# Fitting an antibody to an Entamoeba BRCT domain

The target is a BRCT domain-containing protein from Entamoeba, and the sequence used here may represent a single domain of it. The site spans several strands, their neighbouring loops and a short stretch of helix.

Target sequence: MTTQPIQEISNQFLSGYVICVSGYSTDERVLLGGMIEQFGGIYMEDMESRSVSFLLSKGLTSDKARHAKRWGVPVLNHQWLFDCIIERRFVSINNYILNPSM

Starting antibody Fv: VH: EVQLVQSGAEVKKPGASVKVSCKASGYTFTDHGIHWVRQAPGQGLEWIGGIDLRIGYYKYRQKFQGRVTMTADTSTSTVYMELSSLRSEDTAVYYCARDEGGVYLPRRSRSTLVWGQGTLVTVSS VL: DVQVTQSPSSLSASVGDRVTITCRSSQSLDDVYYPPPSSWYLHKPGKAPQLLIYEASNRESGVPDRFSGSGSGTDFTLTISSLQPEDFATYYCMQQYKLTVTFGQGTKVEIK

This is the structural model for those sequences.
């Protein structure tokens, strides 16, 4: 890839990111949280305005999604997380955004 | 030492486009966001938009949506802002500014900007 | 989105005067973990803006101690305790919320 930024390739590619989820079952939340933490991210159950980097969500109707809109937090399809893991790097969020720029 | 060096002044006619460059040095280019801010004569500072290279995310102020494009070339550590369909009210000094905080990585955060020297863009018929 | 109202829009003062400029945000900048993302800049024609205060109250390195900042929630203040000749400029508050940056409209400080 000739145009991508040079990035450290590591299994800690989520280091420094705080990630919440919404709209998933209890089992799905446990799995997503574990994946986030395995790759260096911080899984946070509660939304805080500036501490949360991204919200992974099934849709935009949850209270967390409404808070994310208010706070400028990108709301992403969980496929972003899976693609990061598949590619072993932080993948650009642009193609996974559920709440386009307001 | 962090430096942002911008391209030189431009004179354009209404309806044309302008592309201003901002070459960054003194830091890891992809670790910080870049913002563009302008000041028209007699007016205050106006945020145009910003790009976070690390997460691949950008946002433009609504009034510039559809007329502005921000891009980057990591091989030259340069960010570009292109503004199209120029009007006389687009006459301004355009600044690039590095986000100190790493927009979505608050662990290094102080939410401040480091500024380039500015680029005068004049739009006249 | 966050709106920022700065006042006054201009003022006239003499060297030695105490000057106070205020900035009000439409939303609180308080956070459990982080200081307010509020900063103050000095801007003179032909020069890039100069950072004076960050995180509401921290003075940037090399900035004289006559400049101080305070505030929390929605209300923030820049104070110049004894105005000097080089302080006649336009001052801007800036507030940041994720990728979005918002400036106050500016306060022009002029010689009386």
């Amino acid at each position: 890839m000739t145009t991508q930024p040079i990035q450290e390739i590591s299994n800690q590619f989520l280091s420094g990111y705080v990630i919440c989820v919404s709209g998933y079952s209890t089992d799905e939340r446990v799995l997503l949280g574990g994946m986030i933490e395995q790759f260096g991210g911080i899984y946070m159950e509660d939304m805080e305005s500036r501490s949360v980097s991204f919200l992974l969500s099934k849709g935009l109707t949850s209270d967390k999604a409404r808070h994310a809109k208010r706070w400028g937090v990108p709301v992403l399809n969980h496929q972003w997380l899976f693609d990061c893991i598949i590619e072993r790097r932080f993948v650009s969020i642009n193609n996974y955004i559920l709440n386009p720029s307001m | 030492e962090v430096q942002l060096v911008q391209s030189g002044a431009e004179v354009k006619k209404p309806g044309a486009s302008v592309k201003v460059s901002c070459k960054a040095s003194g830091y890891t280019f992809t670790d910080h966001g870049i913002h563009w801010v302008r000041q028209a004569p007699g007016q205050g500072l106006e945020w145009i938009g910003g790009i976070d290279l690390r997460i691949g995310y950008y946002k433009y102020r609504q009034k510039f949506q559809g007329r502005v494009t921000m891009t980057a070339d990591t091989s030259t550590s340069t960010v570009y802002m292109e503004l199209s369909s120029l009007r006389s009210e687009d006459t301004a000094v355009y600044y690039c500014a590095r986000d100190e905080g790493g927009v979505y990585l608050p662990r290094r955060s102080r939410s401040t900007l480091v500024w380039g020297q500015g680029t005068l863009v004049t739009v006249s018929s | 989105d966050v709106q920022v109202t700065q006042s006054p829009s201009s003022l006239s003062a003499s060297v030695g005067d105490r000057v106070t400029i205020t900035c009000r945000s439409s939303q609180s900048l308080d956070d459990v973990y982080y200081p307010p993302p509020s900063s103050w800049y000095l801007h003179k024609p032909g020069k890039a803006p100069q950072l004076l205060i960050y995180e509401a109250s921290n003075r940037e390195s090399g900035v004289p101690d006559r400049f101080s900042g305070s505030g929390s929630g929605t209300d923030f203040t820049l104070t110049i305790s004894s105005l000097q000749p080089e302080d006649f400029a336009t001052y801007y508050c800036m507030q940041q919320y994720k990728l979005t940056v918002t400036f106050g409209q500016g306060t022009k400080v002029e010689i009386k």

Numbering runs sequentially along each chain. Antibody residues are marked VH or VL, and the baseline is the best design at each point. All structures and binding effects come from computer modelling, not from experiment.

## CDR-L1 and CDR-H2

Variant 1. What does VL Tyr34Asp do in CDR-L1?

Prediction: The modelled interaction gets weaker, and the starting design remains the baseline. The tyrosine rests against target Ser51, whereas the aspartate variant cannot be placed reliably. A short, charged side chain may be a poor substitute for the ring's broad surface.

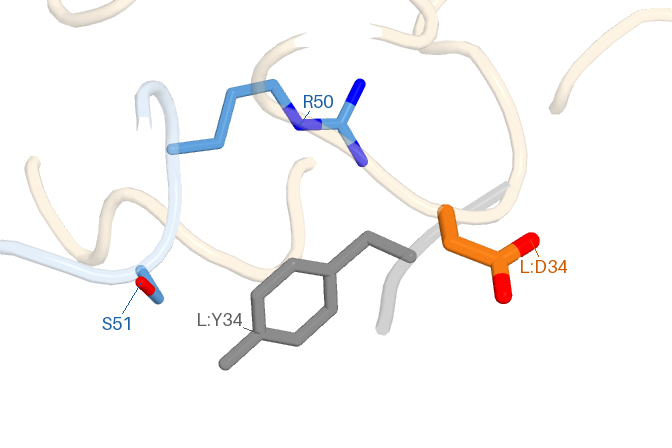
VL Tyr34Asp overlaid on the baseline pose near target Arg50 and Ser51, with the old side chain gray, the new one orange and target residues blue. In every panel, a dashed line is a polar contact in that particular model; some don't hold up in repeat predictions, and the text doesn't count them.

Variant 2. How does VH Tyr57Gln fare in CDR-H2?

Prediction: It weakens the modelled interaction and is dropped. The tyrosine lies against target Pro74, Ile93 and Ile97, a nonpolar patch. No dependable pose emerges with glutamine, whose smaller, polar side chain probably covers that patch less well.

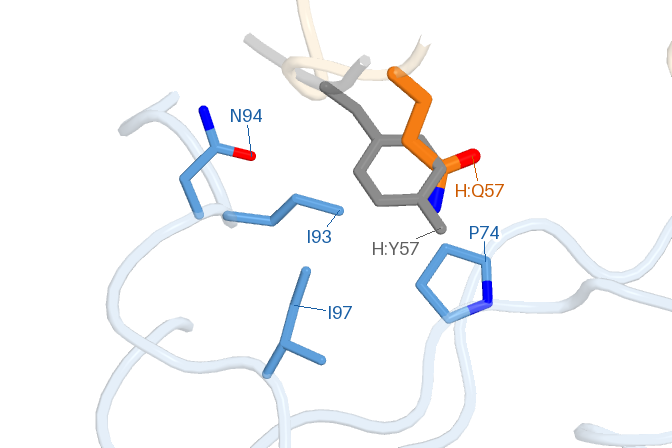
VH Tyr57Gln with target Pro74, Ile93, Asn94 and Ile97.

Variant 3. What follows from VH Ile55Arg in the same loop?

Prediction: The modelled interaction is weaker, so isoleucine stays. It nestles among target Tyr17, Phe54 and Phe90, and its backbone hydrogen-bonds to that of target Ile93. Arginine's placement is uncertain, but its length and charge plausibly fit this aromatic cluster poorly.

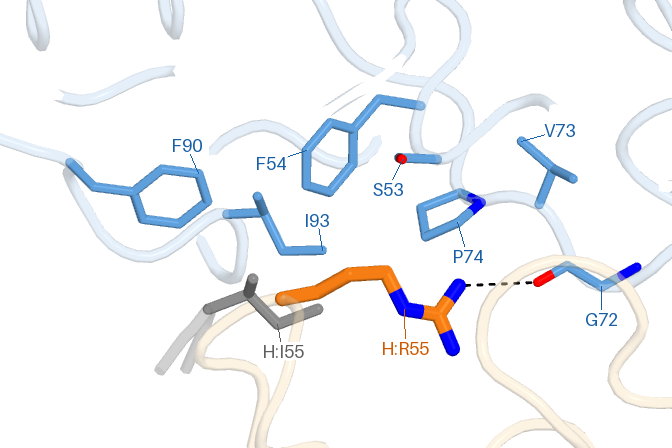
VH Ile55Arg with target residues including Phe54, Pro74, Phe90 and Ile93.

Variant 4. What is the effect of VH Tyr58Asp, also in CDR-H2?

Prediction: The modelled interaction gets much stronger, and this variant becomes the baseline. Tyrosine simply leans on target Asn94, while aspartate hydrogen-bonds to it through both backbone and side chain. A carboxylate is a good acceptor for an amide's hydrogens, which may explain the gain. Elsewhere, VL Gln27 acquires a hydrogen bond to the backbone of target Arg70, and this may contribute too.

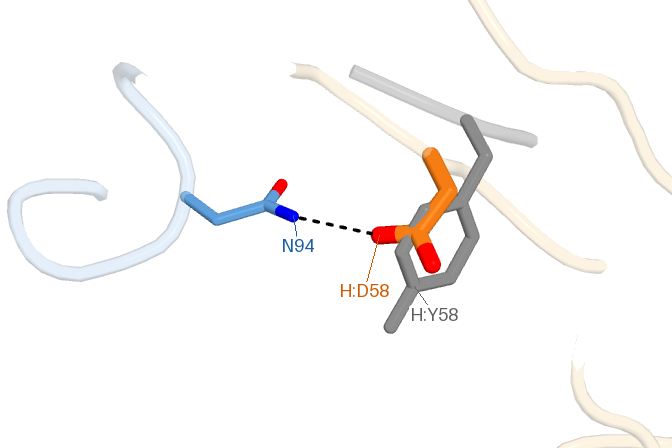
VH Tyr58Asp beside target Asn94.

## Along CDR-H2

Variant 5. With VH Asp58 in place, what does VH Tyr57Arg do?

Prediction: The modelled interaction becomes much weaker, and the baseline holds. The ring that covers target Pro74, Ile93 and Ile97 is gone, and the variant has no trustworthy pose. Together with the glutamine result, this suggests that the patch prefers an aromatic face to a flexible, polar side chain.

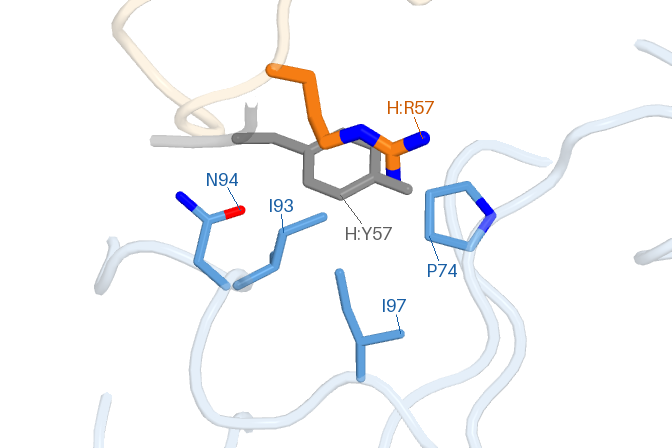
VH Tyr57Arg with target Pro74, Ile93, Asn94 and Ile97.

Variant 6. How does the design respond to VH Arg54Val?

Prediction: A much weaker modelled interaction rules it out. The arginine only grazes target Tyr17 and Phe90, and the valine variant cannot be positioned with confidence. Such faint contacts do not explain so large a loss.

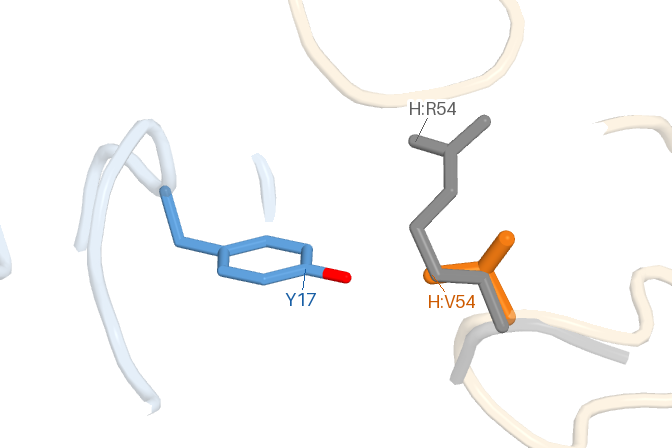
VH Arg54Val near target Tyr17.

Variant 7. What happens with VH Ile55Leu, an exchange of isomers?

Prediction: The modelled interaction weakens sharply, and isoleucine is retained. Its fit against target Tyr17, Phe54 and Phe90 and its backbone bond to target Ile93 give way to an uncertain pose. Leucine has the same size and similar hydrophobicity, so where the side chain branches seems to matter.

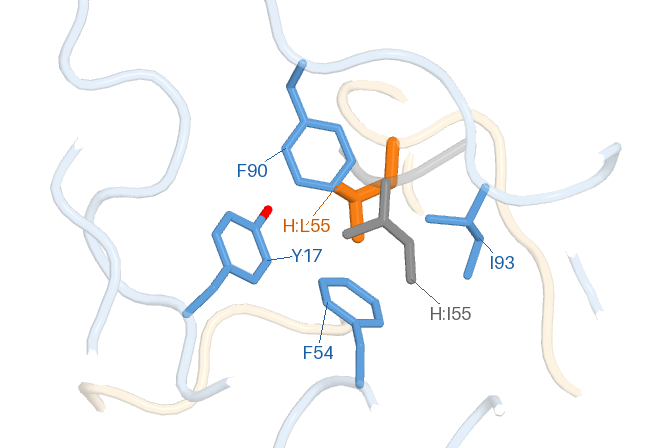
VH Ile55Leu with target Tyr17, Phe54, Phe90 and Ile93.

Variant 8. What does an aromatic ring bring in VH Arg54Phe?

Prediction: It makes the modelled interaction much weaker and is discarded. Although arginine only brushes target Tyr17 and Phe90, putting a ring near theirs yields no reliable pose. Both hydrophobic replacements lose, so arginine may support the loop's shape or charge balance in a way the contacts do not reveal.

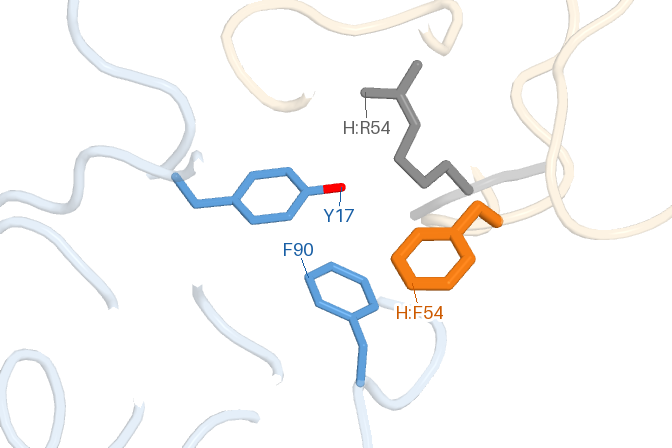
VH Arg54Phe near target Tyr17 and Phe90.

Variant 9. What comes of adding a side chain through VH Gly56His?

Prediction: The modelled interaction is far weaker, so glycine stays. Its backbone hydrogen-bonds to target Ser92 and to the backbone of target Ile93. Histidine keeps the Ser92 bond and presses against that residue, but the Ile93 bond disappears, as does the one between VH Ile55 and target Ile93. The added bulk probably pushes the main chains out of alignment.

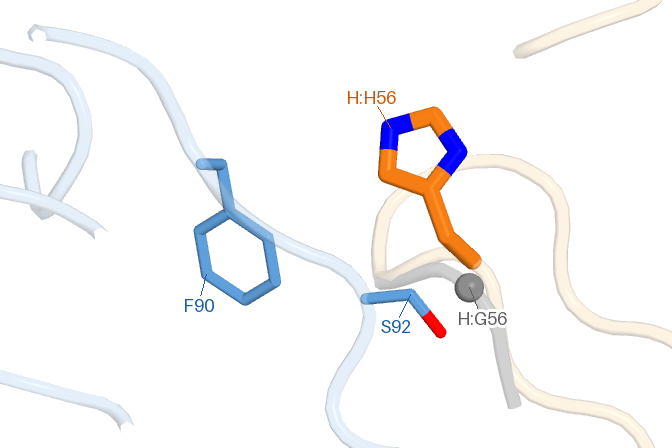
VH Gly56His with target Phe90 and Ser92.

## CDR-H3 and the VL loops

Variant 10. How does VH Leu105Ala fare in CDR-H3?

Prediction: The modelled interaction gets much weaker, leaving the baseline unchanged. Leucine spans target Gly16 and Tyr17, while alanine reaches only Tyr17. Neighbouring VH Pro106 also loses touch with target Val18, suggesting that leucine's bulk helps seat this part of the loop.

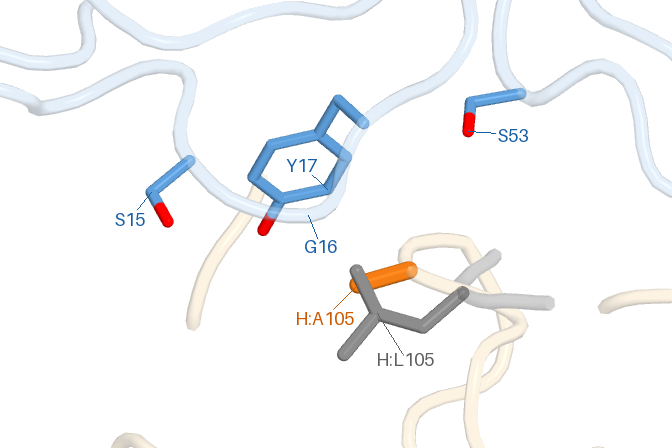
VH Leu105Ala with target Ser15, Gly16, Tyr17 and Ser53.

Variant 11. What does VL Lys98Phe do in CDR-L3?

Prediction: It greatly weakens the modelled interaction and is set aside. Lysine hydrogen-bonds to the backbone of target Arg50 and Val52 and lies along target Gly72 and Val73. The phenylalanine variant has no well-defined pose, plausibly because its ring cannot donate hydrogen bonds to backbone carbonyls.

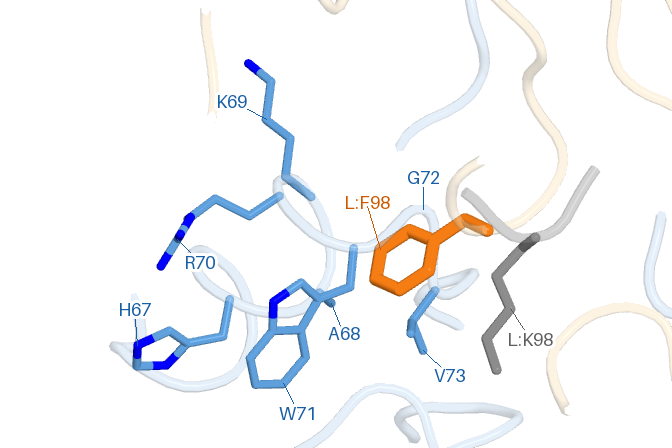
VL Lys98Phe overlaid on the baseline pose, with target residues His67 through Val73.

Variant 12. Back in CDR-L1, what follows from VL Tyr34Glu?

Prediction: The modelled interaction is much weaker, and tyrosine remains. The ring contacts target Ser51, whereas glutamate finds no lasting partner on the target. Aspartate also loses here, so the likely cause is the missing ring, the added negative charge or both.

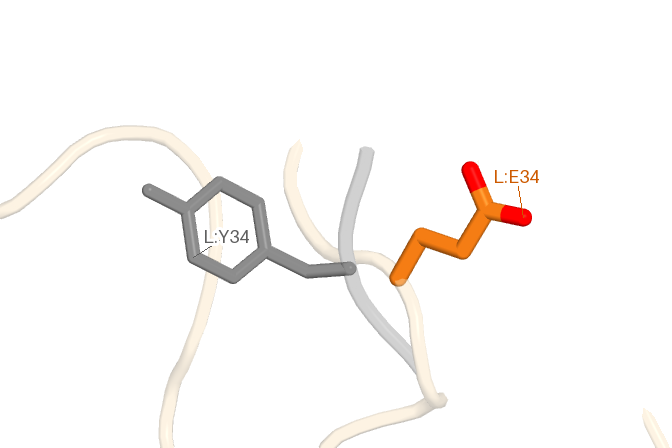
VL Tyr34Glu, with the baseline antibody overlaid on the new pose and no target residue close enough to draw.

## The CDR-H2 turn

Variant 13. What is the effect of VH Ile55Met?

Prediction: The modelled interaction gets weaker, so the mutation is not kept. Methionine preserves the contacts with target Tyr17, Phe54 and Phe90 and the backbone bond to target Ile93. It even adds packing against Ile93, while VH Arg54 settles onto target Tyr17. These contacts do not account for the loss. Given the arginine and leucine results, isoleucine's compact, beta-branched shape may be what suits this spot.

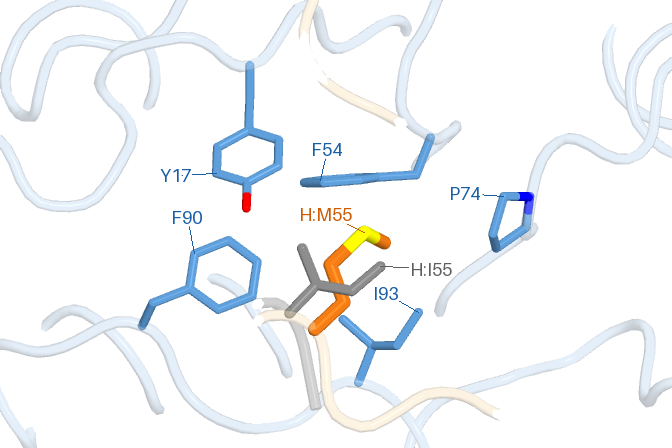
VH Ile55Met with target Tyr17, Phe54, Pro74, Phe90 and Ile93.

Variant 14. What does a single methyl group do in VH Gly56Ala?

Prediction: It leaves the modelled interaction much weaker, and glycine is retained. Alanine touches target Gln4 and Pro5, and its backbone bonds to target Ser92 and Asn94. As with histidine, however, both this position and VH Ile55 lose their backbone bonds to target Ile93. Even a minimal side chain appears to disturb that pairing.

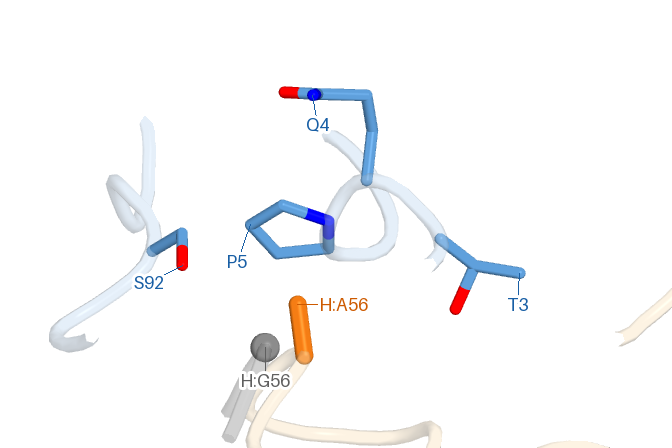
VH Gly56Ala with target Thr3, Gln4, Pro5 and Ser92.

## CDR-H3 and CDR-L3

Variant 15. How does the design respond to VH Pro106Arg in CDR-H3?

Prediction: The modelled interaction gets stronger, and VH Arg106 joins VH Asp58 in the baseline. Proline contacts target Val18 and Ser51. Arginine keeps only the Val18 contact but adds a main-chain hydrogen bond with target Gly16, while VL Lys98 slips away from target Gly72. Proline lacks a backbone NH, so the gain may owe more to the changed backbone than to the new charge.

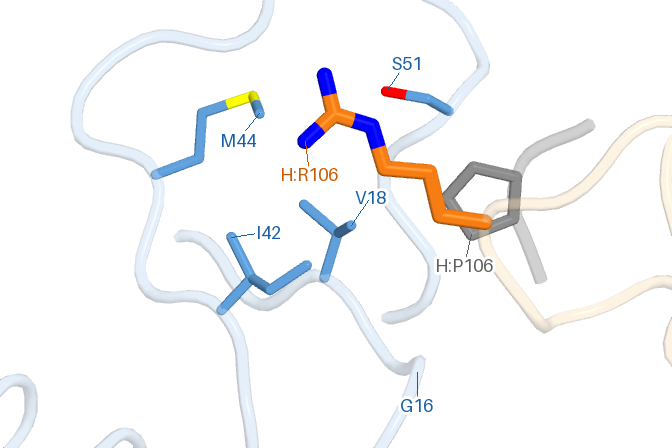
VH Pro106Arg with target Gly16, Val18, Ile42, Met44 and Ser51.

Variant 16. What happens at the same position with VH Arg106Trp?

Prediction: The modelled interaction becomes far weaker, so arginine stays. Its bond to target Gly16 and contact with target Val18 give way to an unreliable pose. Tryptophan also has a backbone NH, so that feature alone seems insufficient. Its rigid ring system may not fit where a flexible chain does.

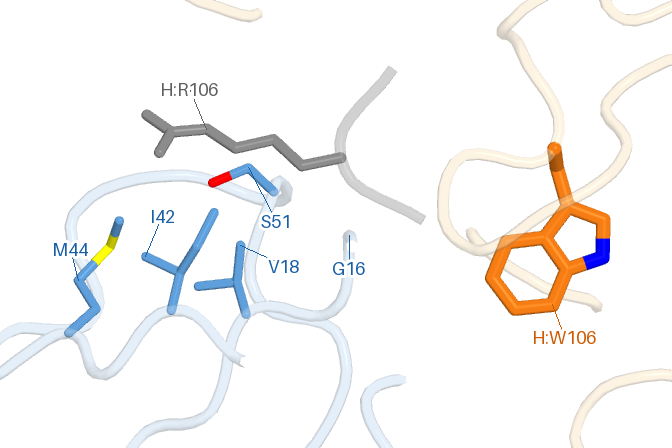
VH Arg106Trp overlaid on the baseline pose, with target Gly16, Val18, Ile42, Met44 and Ser51.

Variant 17. What does VL Tyr97Leu do in CDR-L3?

Prediction: It strengthens the modelled interaction and is carried forward. Both side chains rest against target Arg50, and the new contacts appear elsewhere: VH Tyr104 meets target Phe54, VH Arg106 meets target Ser51, and VL Gln27 packs against target Arg70. The smaller leucine may let both chains settle closer to the target.

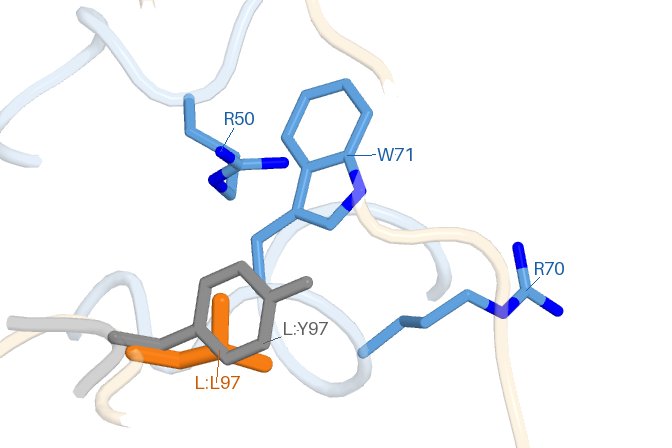
VL Tyr97Leu with target Arg50, Arg70 and Trp71.

## The whole interface

The best design combines VH Tyr58Asp, VH Pro106Arg and VL Tyr97Leu. Its modelled interaction is much stronger than the starting design's, and its interface is predicted with confidence.

Final sequence: VH: EVQLVQSGAEVKKPGASVKVSCKASGYTFTDHGIHWVRQAPGQGLEWIGGIDLRIGYDKYRQKFQGRVTMTADTSTSTVYMELSSLRSEDTAVYYCARDEGGVYLRRRSRSTLVWGQGTLVTVSS VL: DVQVTQSPSSLSASVGDRVTITCRSSQSLDDVYYPPPSSWYLHKPGKAPQLLIYEASNRESGVPDRFSGSGSGTDFTLTISSLQPEDFATYYCMQQLKLTVTFGQGTKVEIK

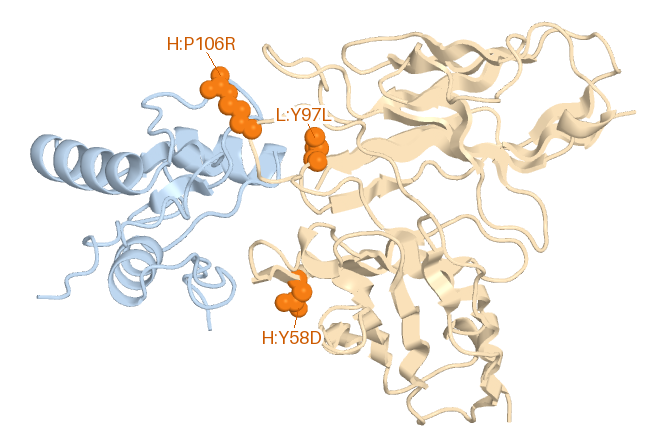
The final complex, with the target pale blue, the antibody pale orange and the side chains that differ from the start as orange spheres.

In CDR-H2, the predictions favor close backbone pairing with target Ser92 to Asn94, flanked by well-fitted nonpolar side chains. That means beta-branched VH Ile55 in the aromatic cluster, glycine at VH 56, and the ring of VH Tyr57 over target Pro74, Ile93 and Ile97. A short hydrogen-bond acceptor at VH 58 suits target Asn94, and VH Arg54 is preferred despite making little contact.

In CDR-H3, they favor the bulk of VH Leu105 against target Gly16 and Tyr17, followed by a flexible arginine whose backbone bonds to Gly16. Around target Arg50 to Val52, they favor an aromatic VL Tyr34, a medium-sized hydrophobic VL Leu97 and a hydrogen-bond donor in VL Lys98.

The changes they disfavor are side chains at VH 56, reshaping VH Ile55, hydrophobic residues at VH 54, flexible polar ones at VH 57, trimming VH Leu105, acids at VL 34, and aromatic rings at VH 106 or VL 98.